# Designing an antibody Fv against a VapC family toxin

The target is a type II toxin-antitoxin system VapC family toxin from the TACK group.

Target sequence (residues unprefixed): MRVTRLSGVNVIDKNIIIYGYLNIDRRKREICRDILMMGFNGEYTPVIINHVMYEVLYELRYTYKLDEDTLETILGGIIFSEKWMKIDYRVSTIEKAREIQGMYGVSTSTAIILATMDEYNLKKIITDRGEFLVYPGVEVINPFTEVE

Starting Fv (heavy chain H: and light chain L:, each numbered sequentially): VH: QVQLPESGPRLVKPSETLSLTCSVSGESINNGRASWTWIRQHPGKGLEWIGNIKSSGRTKYSPSLKTRLTISIDTSKNQFYLRLNSATAADTAVYYCARRALLFDSRYFFFYIIDVWGQGTTVTVSS VL: DIVMTQSPLSLPVTPGEPASISCRSSQSLENIIGLVYLDWYLQKPGQSPQLLIYLVSNRASGVPDRFSGSGSGTYFTLKISRVEAEDVGVYYCMQGLDGRWTFGQGTKVEIK

In silico complex, binder last:
Amino acid sequence: MRVTRLSGVNVIDKNIIIYGYLNIDRRKREICRDILMMGFNGEYTPVIINHVMYEVLYELRYTYKLDEDTLETILGGIIFSEKWMKIDYRVSTIEKAREIQGMYGVSTSTAIILATMDEYNLKKIITDRGEFLVYPGVEVINPFTEVE
Amino acid sequence: QVQLPESGPRLVKPSETLSLTCSVSGESINNGRASWTWIRQHPGKGLEWIGNIKSSGRTKYSPSLKTRLTISIDTSKNQFYLRLNSATAADTAVYYCARRALLFDSRYFFFYIIDVWGQGTTVTVSS
Amino acid sequence: DIVMTQSPLSLPVTPGEPASISCRSSQSLENIIGLVYLDWYLQKPGQSPQLLIYLVSNRASGVPDRFSGSGSGTYFTLKISRVEAEDVGVYYCMQGLDGRWTFGQGTKVEIK
Repeated sequence: MRVTRLSGVNVIDKNIIIYGYLNIDRRKREICRDILMMGFNGEYTPVIINHVMYEVLYELRYTYKLDEDTLETILGGIIFSEKWMKIDYRVSTIEKAREIQGMYGVSTSTAIILATMDEYNLKKIITDRGEFLVYPGVEVINPFTEVE
Repeated sequence: QVQLPESGPRLVKPSETLSLTCSVSGESINNGRASWTWIRQHPGKGLEWIGNIKSSGRTKYSPSLKTRLTISIDTSKNQFYLRLNSATAADTAVYYCARRALLFDSRYFFFYIIDVWGQGTTVTVSS
Repeated sequence: DIVMTQSPLSLPVTPGEPASISCRSSQSLENIIGLVYLDWYLQKPGQSPQLLIYLVSNRASGVPDRFSGSGSGTYFTLKISRVEAEDVGVYYCMQGLDGRWTFGQGTKVEIK
């Protein structure tokens, strides 16, 4: 097991999904496939936030130009999995995101994810985005720096 | 346990609409991991995919039939339907409904297969 | 628009002997996430098609181990190590790339 400390509830950021399915980087694909497999097998509880799902869809459709059938394979595997917790932010969450963005200087995407995590009392995220490290109260697991 | 009996008229006159029903038993048609499918087999020829529908109502049609083809779904009746307008003798075939299922395997993650077929119903288009 | 070409189209066999059917696609059947959508079906006389092999080489549930599939790129093979009388019927390869399916012409396997 390449990442040996996964337990409990972990928010999954978009690049974990993208690297796990697309052969963009062989080493990162192996790592992210293991992380996703552990979640699908119930070894921890993966969480997908609707904003992250939107970013995954956008990138797969417009950056990587996946055909509709392959998109449905990837997204359907998450959407219809009973192992994944699915979380939706509200319109009002954007105000909290703006406060976080002003305080910590993170991107709008990171701010929305953090605001959503706060509203749902989610404490852990698996991500390669360093911006998450500046926010207190969230444990950041970067799988690419923790595997040697 | 999942069964997909087809039903509908066995004789259709040219220019009329060919209409078939697939009744799903053994599971709910409102299954996000399934794509409900029509396939036909012409006399003395091979198999031809017609189209499919998801429980959301999203369809995908064979380009050769798209202009005449409607596939629809009624989740409350656990049924999906085929309508092929302006029938000709070339539409004479055995019609199958089938389930294309999204499965999980540790080697492949998620992938689709066609894992259930109906028994087929013969439709003849003849004057 | 992917053309699937089977060879041979007719295959008379003697029980107990091996048989082989080939299938060629007009383009690679590997999608961007690395799945190779090539499946094999058997339609026994008077029956619906039944899945034999999925994703090139995986036997479907209940399929005897005398059936095997192989191949890559645009060339694929179904092999029967020892043909039995119950194996008669029409064998089809199918590509499922992009959710737009096309079938080979079929190979009719019958006892000599």

Every structure and binding outcome here comes from computation, and none has been measured.

## Trial 1: H:Y108N

The interaction between the target and the H:Y108N variant is predicted to benefit. This CDR-H3 position only grazes target R33, as tyrosine or as asparagine, so the contacts do not explain the gain. The variant replaces the start as the reference, the design that later swaps build on and are compared with.

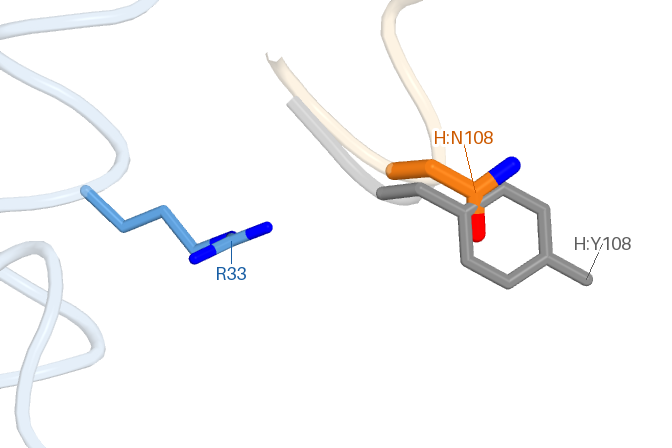
H:Y108N beside target R33, with the old side chain gray, the new one orange and the target blue. The close-ups each come from a single predicted structure, whose polar contacts are dashed; the description keeps to bonds found in a majority of the models.

## Trial 2: H:F110I

H:F110I is evaluated for its effect on binding, and the computed call is strongly unfavorable. In CDR-H3, H:F110 rests against target F40 and G77; the isoleucine variant cannot be placed reliably. Glycine leaves a helix surface exposed, which a broad ring probably covers better than a branched chain. The reference stays.

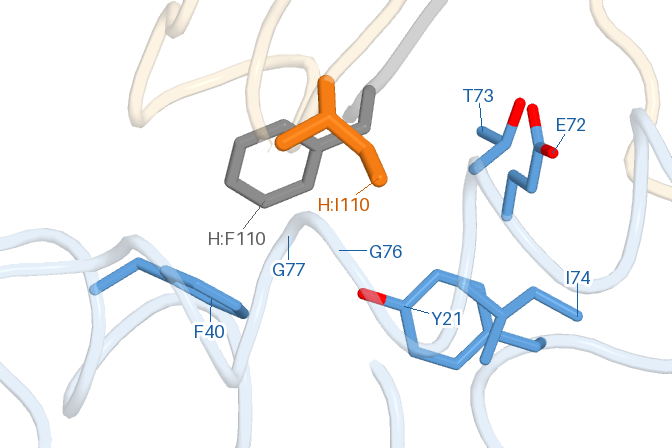
H:F110I with target residues including F40 and G77.

## Trial 3: H:R58N/H:L102N/H:Y112H

The predicted affinity of H:R58N/H:L102N/H:Y112H is severely compromised. In CDR-H2, the salt bridge from H:R58 to E72 disappears. In CDR-H3, H:N102 trades leucine's packing against T73 and G76 for a hydrogen bond to E72, and H:H112 only skims D69 and T73, which tyrosine covered. The new bond apparently cannot repay these losses, and the swaps are discarded.

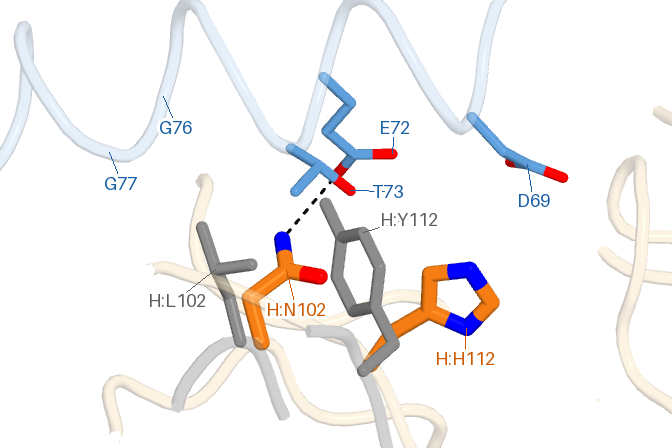
H:L102N/H:Y112H with target D69, E72, T73, G76 and G77.

## Trial 4: H:N108D/H:F111E

Carrying H:N108D/H:F111E, the modelled complex appears far less stable than the reference. These CDR-H3 residues merely brush target R33 and T73 respectively, yet the variant has no dependable binding geometry. Added negative charge may be unwelcome near the acidic stretch from D67 to E72, or the loop may change shape. Neither swap is kept.

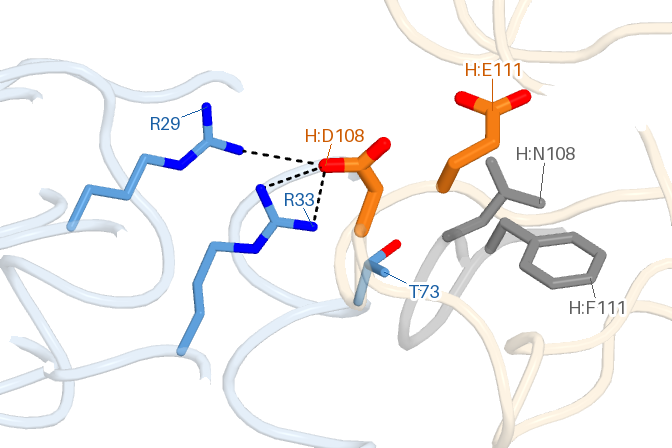
H:N108D/H:F111E with target R29, R33 and T73.

## Trial 5: H:F104N

With H:F104N, interaction with the target is expected to be disfavored. The CDR-H3 phenylalanine lies against M37 and F40, whereas asparagine holds no lasting contact. H:S106 also leaves M37, and L:D98 leaves D67. A small polar amide seems a poor partner for this hydrophobic patch, and the reference stands.

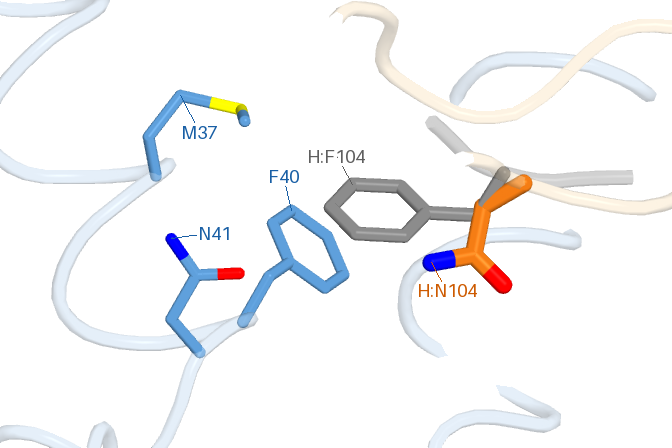
H:F104N with target M37, F40 and N41.

## Trial 6: H:G32D/H:F109Y

The predicted interaction of the H:G32D/H:F109Y variant with the target suffers badly. In CDR-H1, aspartate presses on F80, which glycine hardly reached. In CDR-H3, H:F109 sits among target Y21, R33, L36 and M37, but tyrosine settles against M37 and F40, while H:F104 and H:S106 lose M37. The hydroxyl may displace the loop, or a charge beside F80 may be costly. Both swaps are dropped.

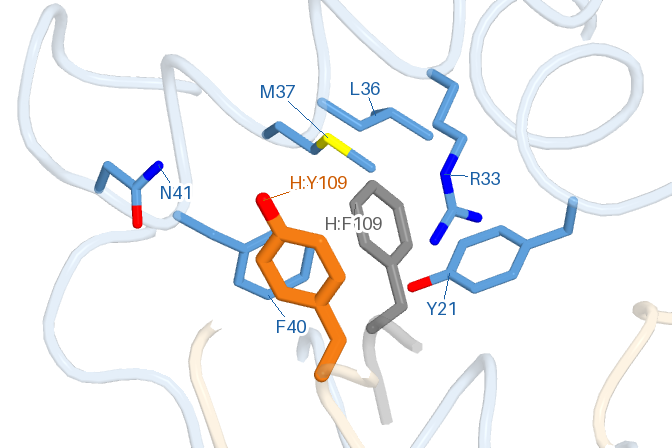
H:F109Y with target Y21, R33, L36, M37, F40 and N41.

## Trial 7: H:K54E

For H:K54E, the computed verdict on binding is unfavorable. The CDR-H2 lysine lies along E72 and forms a salt bridge with it. Glutamate puts a like charge there instead, so attraction probably turns into repulsion. The lysine stays.

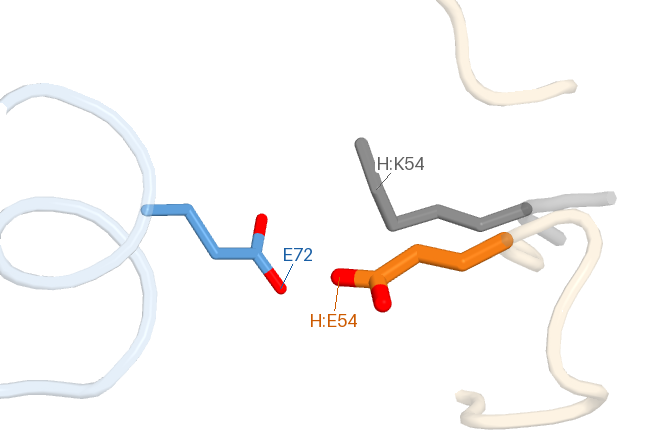
H:K54E beside target E72.

## Trial 8: H:D105T/H:F110I

Affinity for H:D105T/H:F110I is predicted to be greatly reduced. H:D105 in CDR-H3 scarcely meets M37, while H:F110 covers F40 and G77, and the variant yields no trustworthy placement. H:F110I alone does the same in trial 2, so little can be learned about threonine. The reference is unchanged.

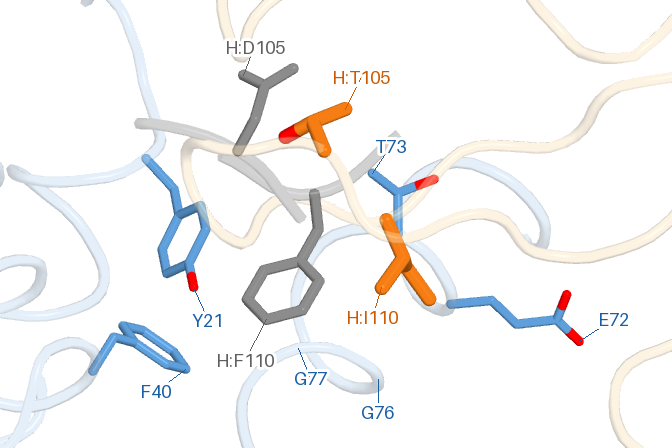
H:D105T/H:F110I with target residues including Y21, F40 and G77.

## Trial 9: H:R100G/H:D105I/H:F109L

Carrying H:R100G/H:D105I/H:F109L, the computed complex looks much less stable than the reference. The salt bridge from H:R100 to D69 goes, as does the packing of H:F109, and none of the new CDR-H3 residues engages the target steadily. The Fv shifts: H:K54 and H:K60 pair with D69, while H:L102 leaves T73 and G76. Replacement salt bridges apparently do not compensate, and the swaps are set aside.

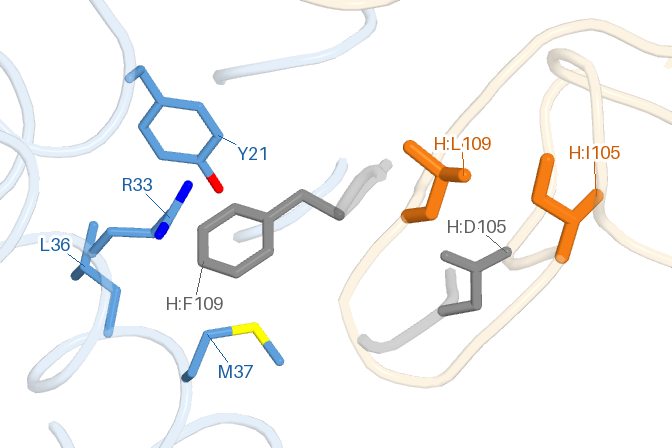
H:D105I/H:F109L with target Y21, R33, L36 and M37.

## Trial 10: H:L102W/L:L35F

With H:L102W/L:L35F, binding is expected to be strongly disfavored. Tryptophan keeps leucine's contacts with T73 and G76 and adds E72, while L:F35 in CDR-L1 newly grazes T73. Elsewhere, H:S106 loses M37 and L:D98 loses D67. The added bulk may wedge other parts of the interface apart. Neither swap is retained.

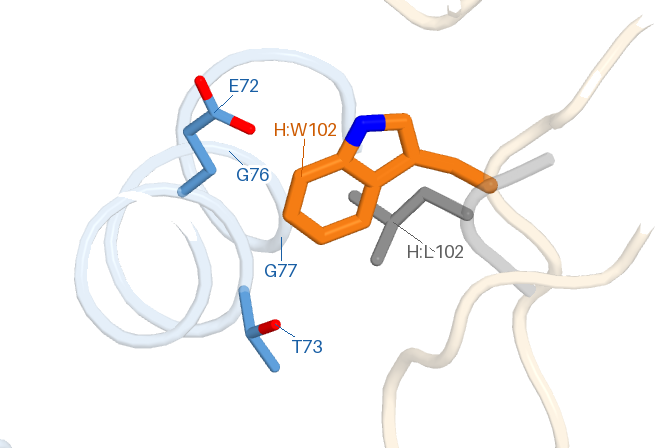
H:L102W with target E72, T73, G76 and G77.

## Trial 11: H:R33N/H:L102Y/L:L35F

The interaction between the target and H:R33N/H:L102Y/L:L35F is predicted to suffer heavily. H:R33 in CDR-H1 leans on F80 and hydrogen-bonds to its backbone; asparagine does neither. H:Y102 bonds to the T73 backbone and covers G77 rather than G76, while L:F35 finds no steady partner. In CDR-L1, L:I32 loses L22 and L66, and L:I33 loses Y21. Lost packing plausibly outweighs the new contacts, and the reference holds.

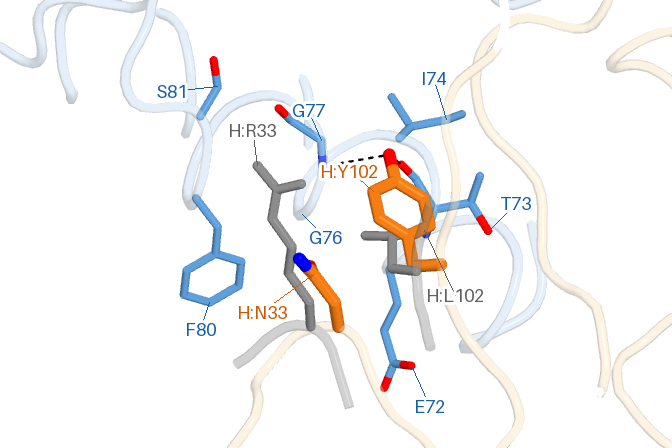
H:R33N/H:L102Y with target residues including T73, G76, G77 and F80.

## Trial 12: H:G32Y/H:F109G/L:D98N

H:G32Y/H:F109G/L:D98N is assessed for binding, and the prediction is unfavorable. H:Y32 turns a glancing touch of F80 into packing. H:G109 gives up the ring's contacts, keeping only a trace with M37. In CDR-L3, L:N98 stays against D67 without aspartate's like charge. That relief should help, so the cost may lie in the heavy chain, though no swap is isolated. None is kept.

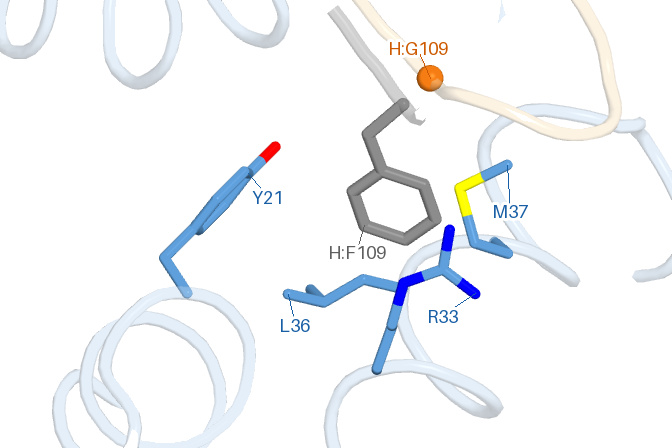
H:F109G with target Y21, R33, L36 and M37.

## Trial 13: H:K54R/H:N108L

The computed affinity of H:K54R/H:N108L is compromised. Arginine preserves the packing and salt bridge with E72, and leucine, like asparagine, only brushes target R33. H:R58 gains packing against E68 while L:I32 loses L22. These small changes offer no clear explanation, and the reference remains.

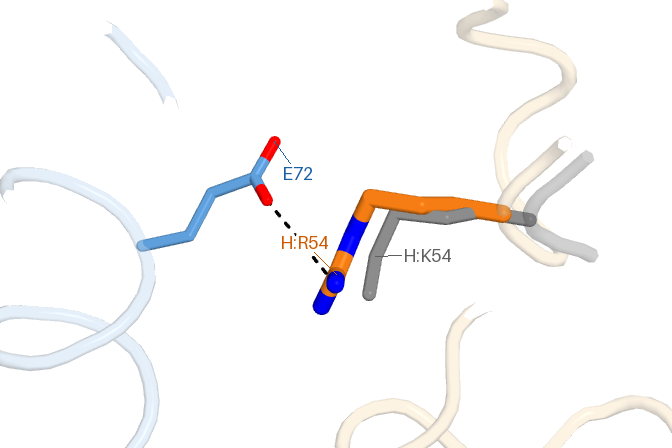
H:K54R beside target E72.

## Trial 14: H:F104L/H:R107E/L:G99P

Carrying H:F104L/H:R107E/L:G99P, the modelled complex appears far less stable than the reference. Beforehand, H:F104 covers M37 and F40, H:R107 grazes target R33, and L:G99 in CDR-L3 grazes D69. Afterward, no reliable arrangement emerges. The lost ring, the charge reversal or proline's rigid backbone could each be responsible, and all are discarded.

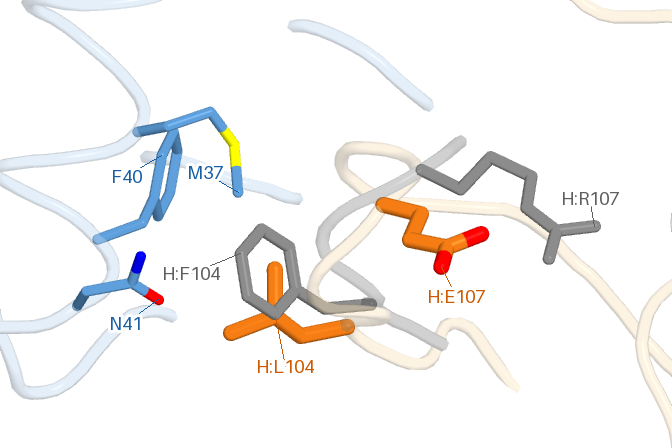
H:F104L/H:R107E with target M37, F40 and N41.

## Trial 15: H:F110W/L:W101I

With H:F110W/L:W101I, interaction with the target is expected to be favored. H:W110 rests on F40 and G77 as phenylalanine did, and neither L:W101 nor L:I101 in CDR-L3 holds a target contact. The L:G99 backbone gains a hydrogen bond to D69, although this also appears in the unfavorable trials 6 and 12. A broader ring may suit the helix surface, but the light-chain swap could contribute indirectly. Both enter the reference.

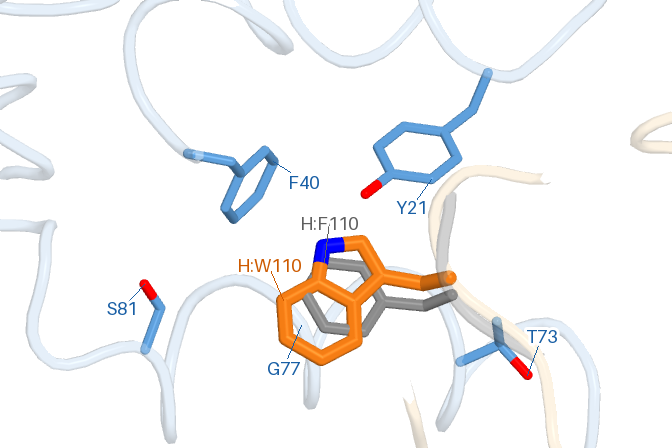
H:F110W with target Y21, F40, T73, G77 and S81.

## Trial 16: H:F109G/H:Y112F/L:D98E

The predicted interaction of H:F109G/H:Y112F/L:D98E with the target benefits. H:G109 surrenders packing against target Y21, R33, L36, M37 and F40, and now just skims M37. Its neighbor H:W110, however, gains F80, S81 and a hydrogen bond to the G77 backbone. H:F112 keeps D69 and exchanges T73 for E72, while L:E98 still sits against the like-charged D67.

Glycine may free the loop so that tryptophan, absent in trial 12, can settle more fully, but the accompanying swaps also differ between these trials. This variant becomes the reference.

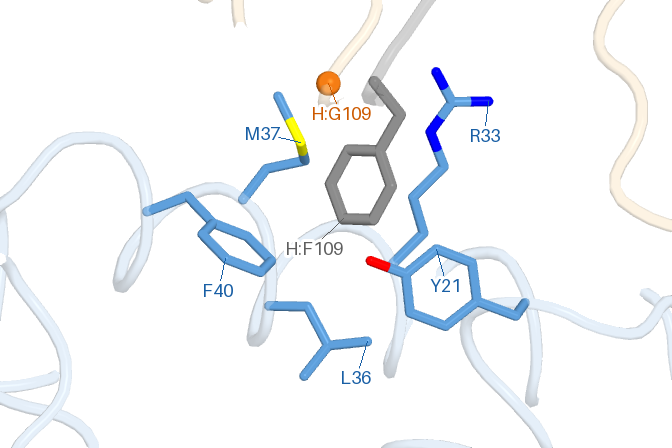
H:F109G with target Y21, R33, L36, M37 and F40.

## Trial 17: L:I32V

L:I32V is evaluated for its effect on binding, and the computed call is neutral. In CDR-L1, valine meets target L22 and L66 just as isoleucine does, suggesting that either branched hydrophobic side chain suffices. The reference keeps isoleucine.

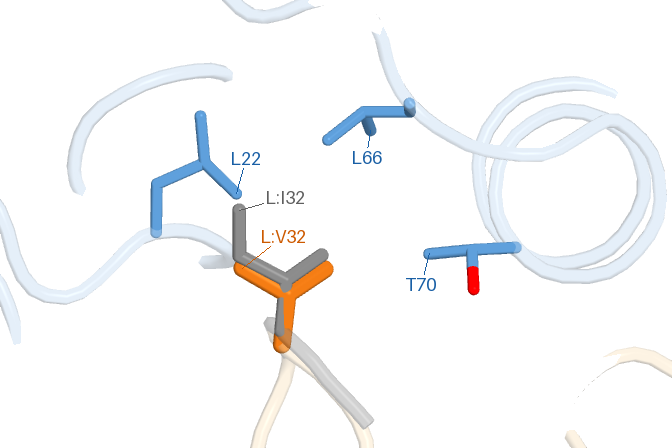
L:I32V with target L22, L66 and T70.

## The resulting design

The best design overall comes from trial 16 and is predicted to bind far better than the start, with a confidently modelled interface. It carries H:Y108N/H:F109G/H:F110W/H:Y112F/L:D98E/L:W101I.

Final sequence: VH: QVQLPESGPRLVKPSETLSLTCSVSGESINNGRASWTWIRQHPGKGLEWIGNIKSSGRTKYSPSLKTRLTISIDTSKNQFYLRLNSATAADTAVYYCARRALLFDSRNGWFFIIDVWGQGTTVTVSS VL: DIVMTQSPLSLPVTPGEPASISCRSSQSLENIIGLVYLDWYLQKPGQSPQLLIYLVSNRASGVPDRFSGSGSGTYFTLKISRVEAEDVGVYYCMQGLEGRITFGQGTKVEIK

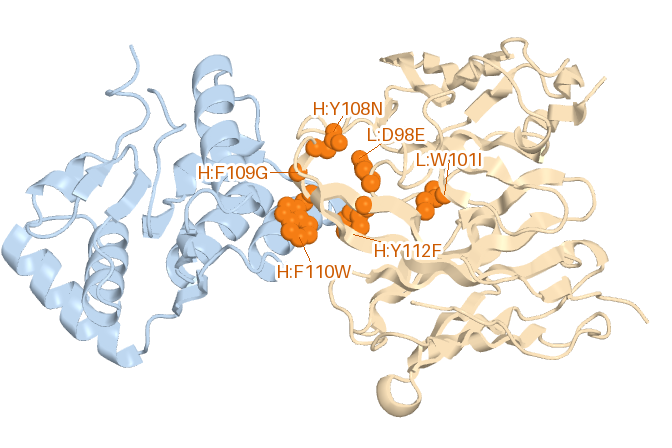
The final complex, with the target pale blue, the binder pale orange and side chains that differ from the start as orange spheres.

## What this target wants from a binder

The predictions favor a hydrophobic CDR-H3 laid across the target's helices: a broad aromatic, H:W110, over F40, G77, F80 and S81; H:F104 against M37 and F40; and the medium-sized H:L102 on T73 and G76. H:F112 lies against D69 and E72, and H:R33 against F80. From the light chain, L:I32 (or valine) covers L22 and L66, and L:I33 covers Y21, T70, T73 and I74.

They also favor positive charge facing the acidic stretch, with H:K54 paired to E72, H:R58 to E68 and H:R100 to D69, though only the lysine is tested alone. The L:G99 backbone also bonds to D69.

The clearest swaps to avoid are H:F110I, H:F104N and H:K54E. Polar or bulky replacements for H:L102 and added acids in CDR-H3 also fare poorly in the predictions, but always alongside other swaps. The H:F109 ring appears dispensable in the one tested setting that includes H:W110, so its removal should be judged together with its neighbors.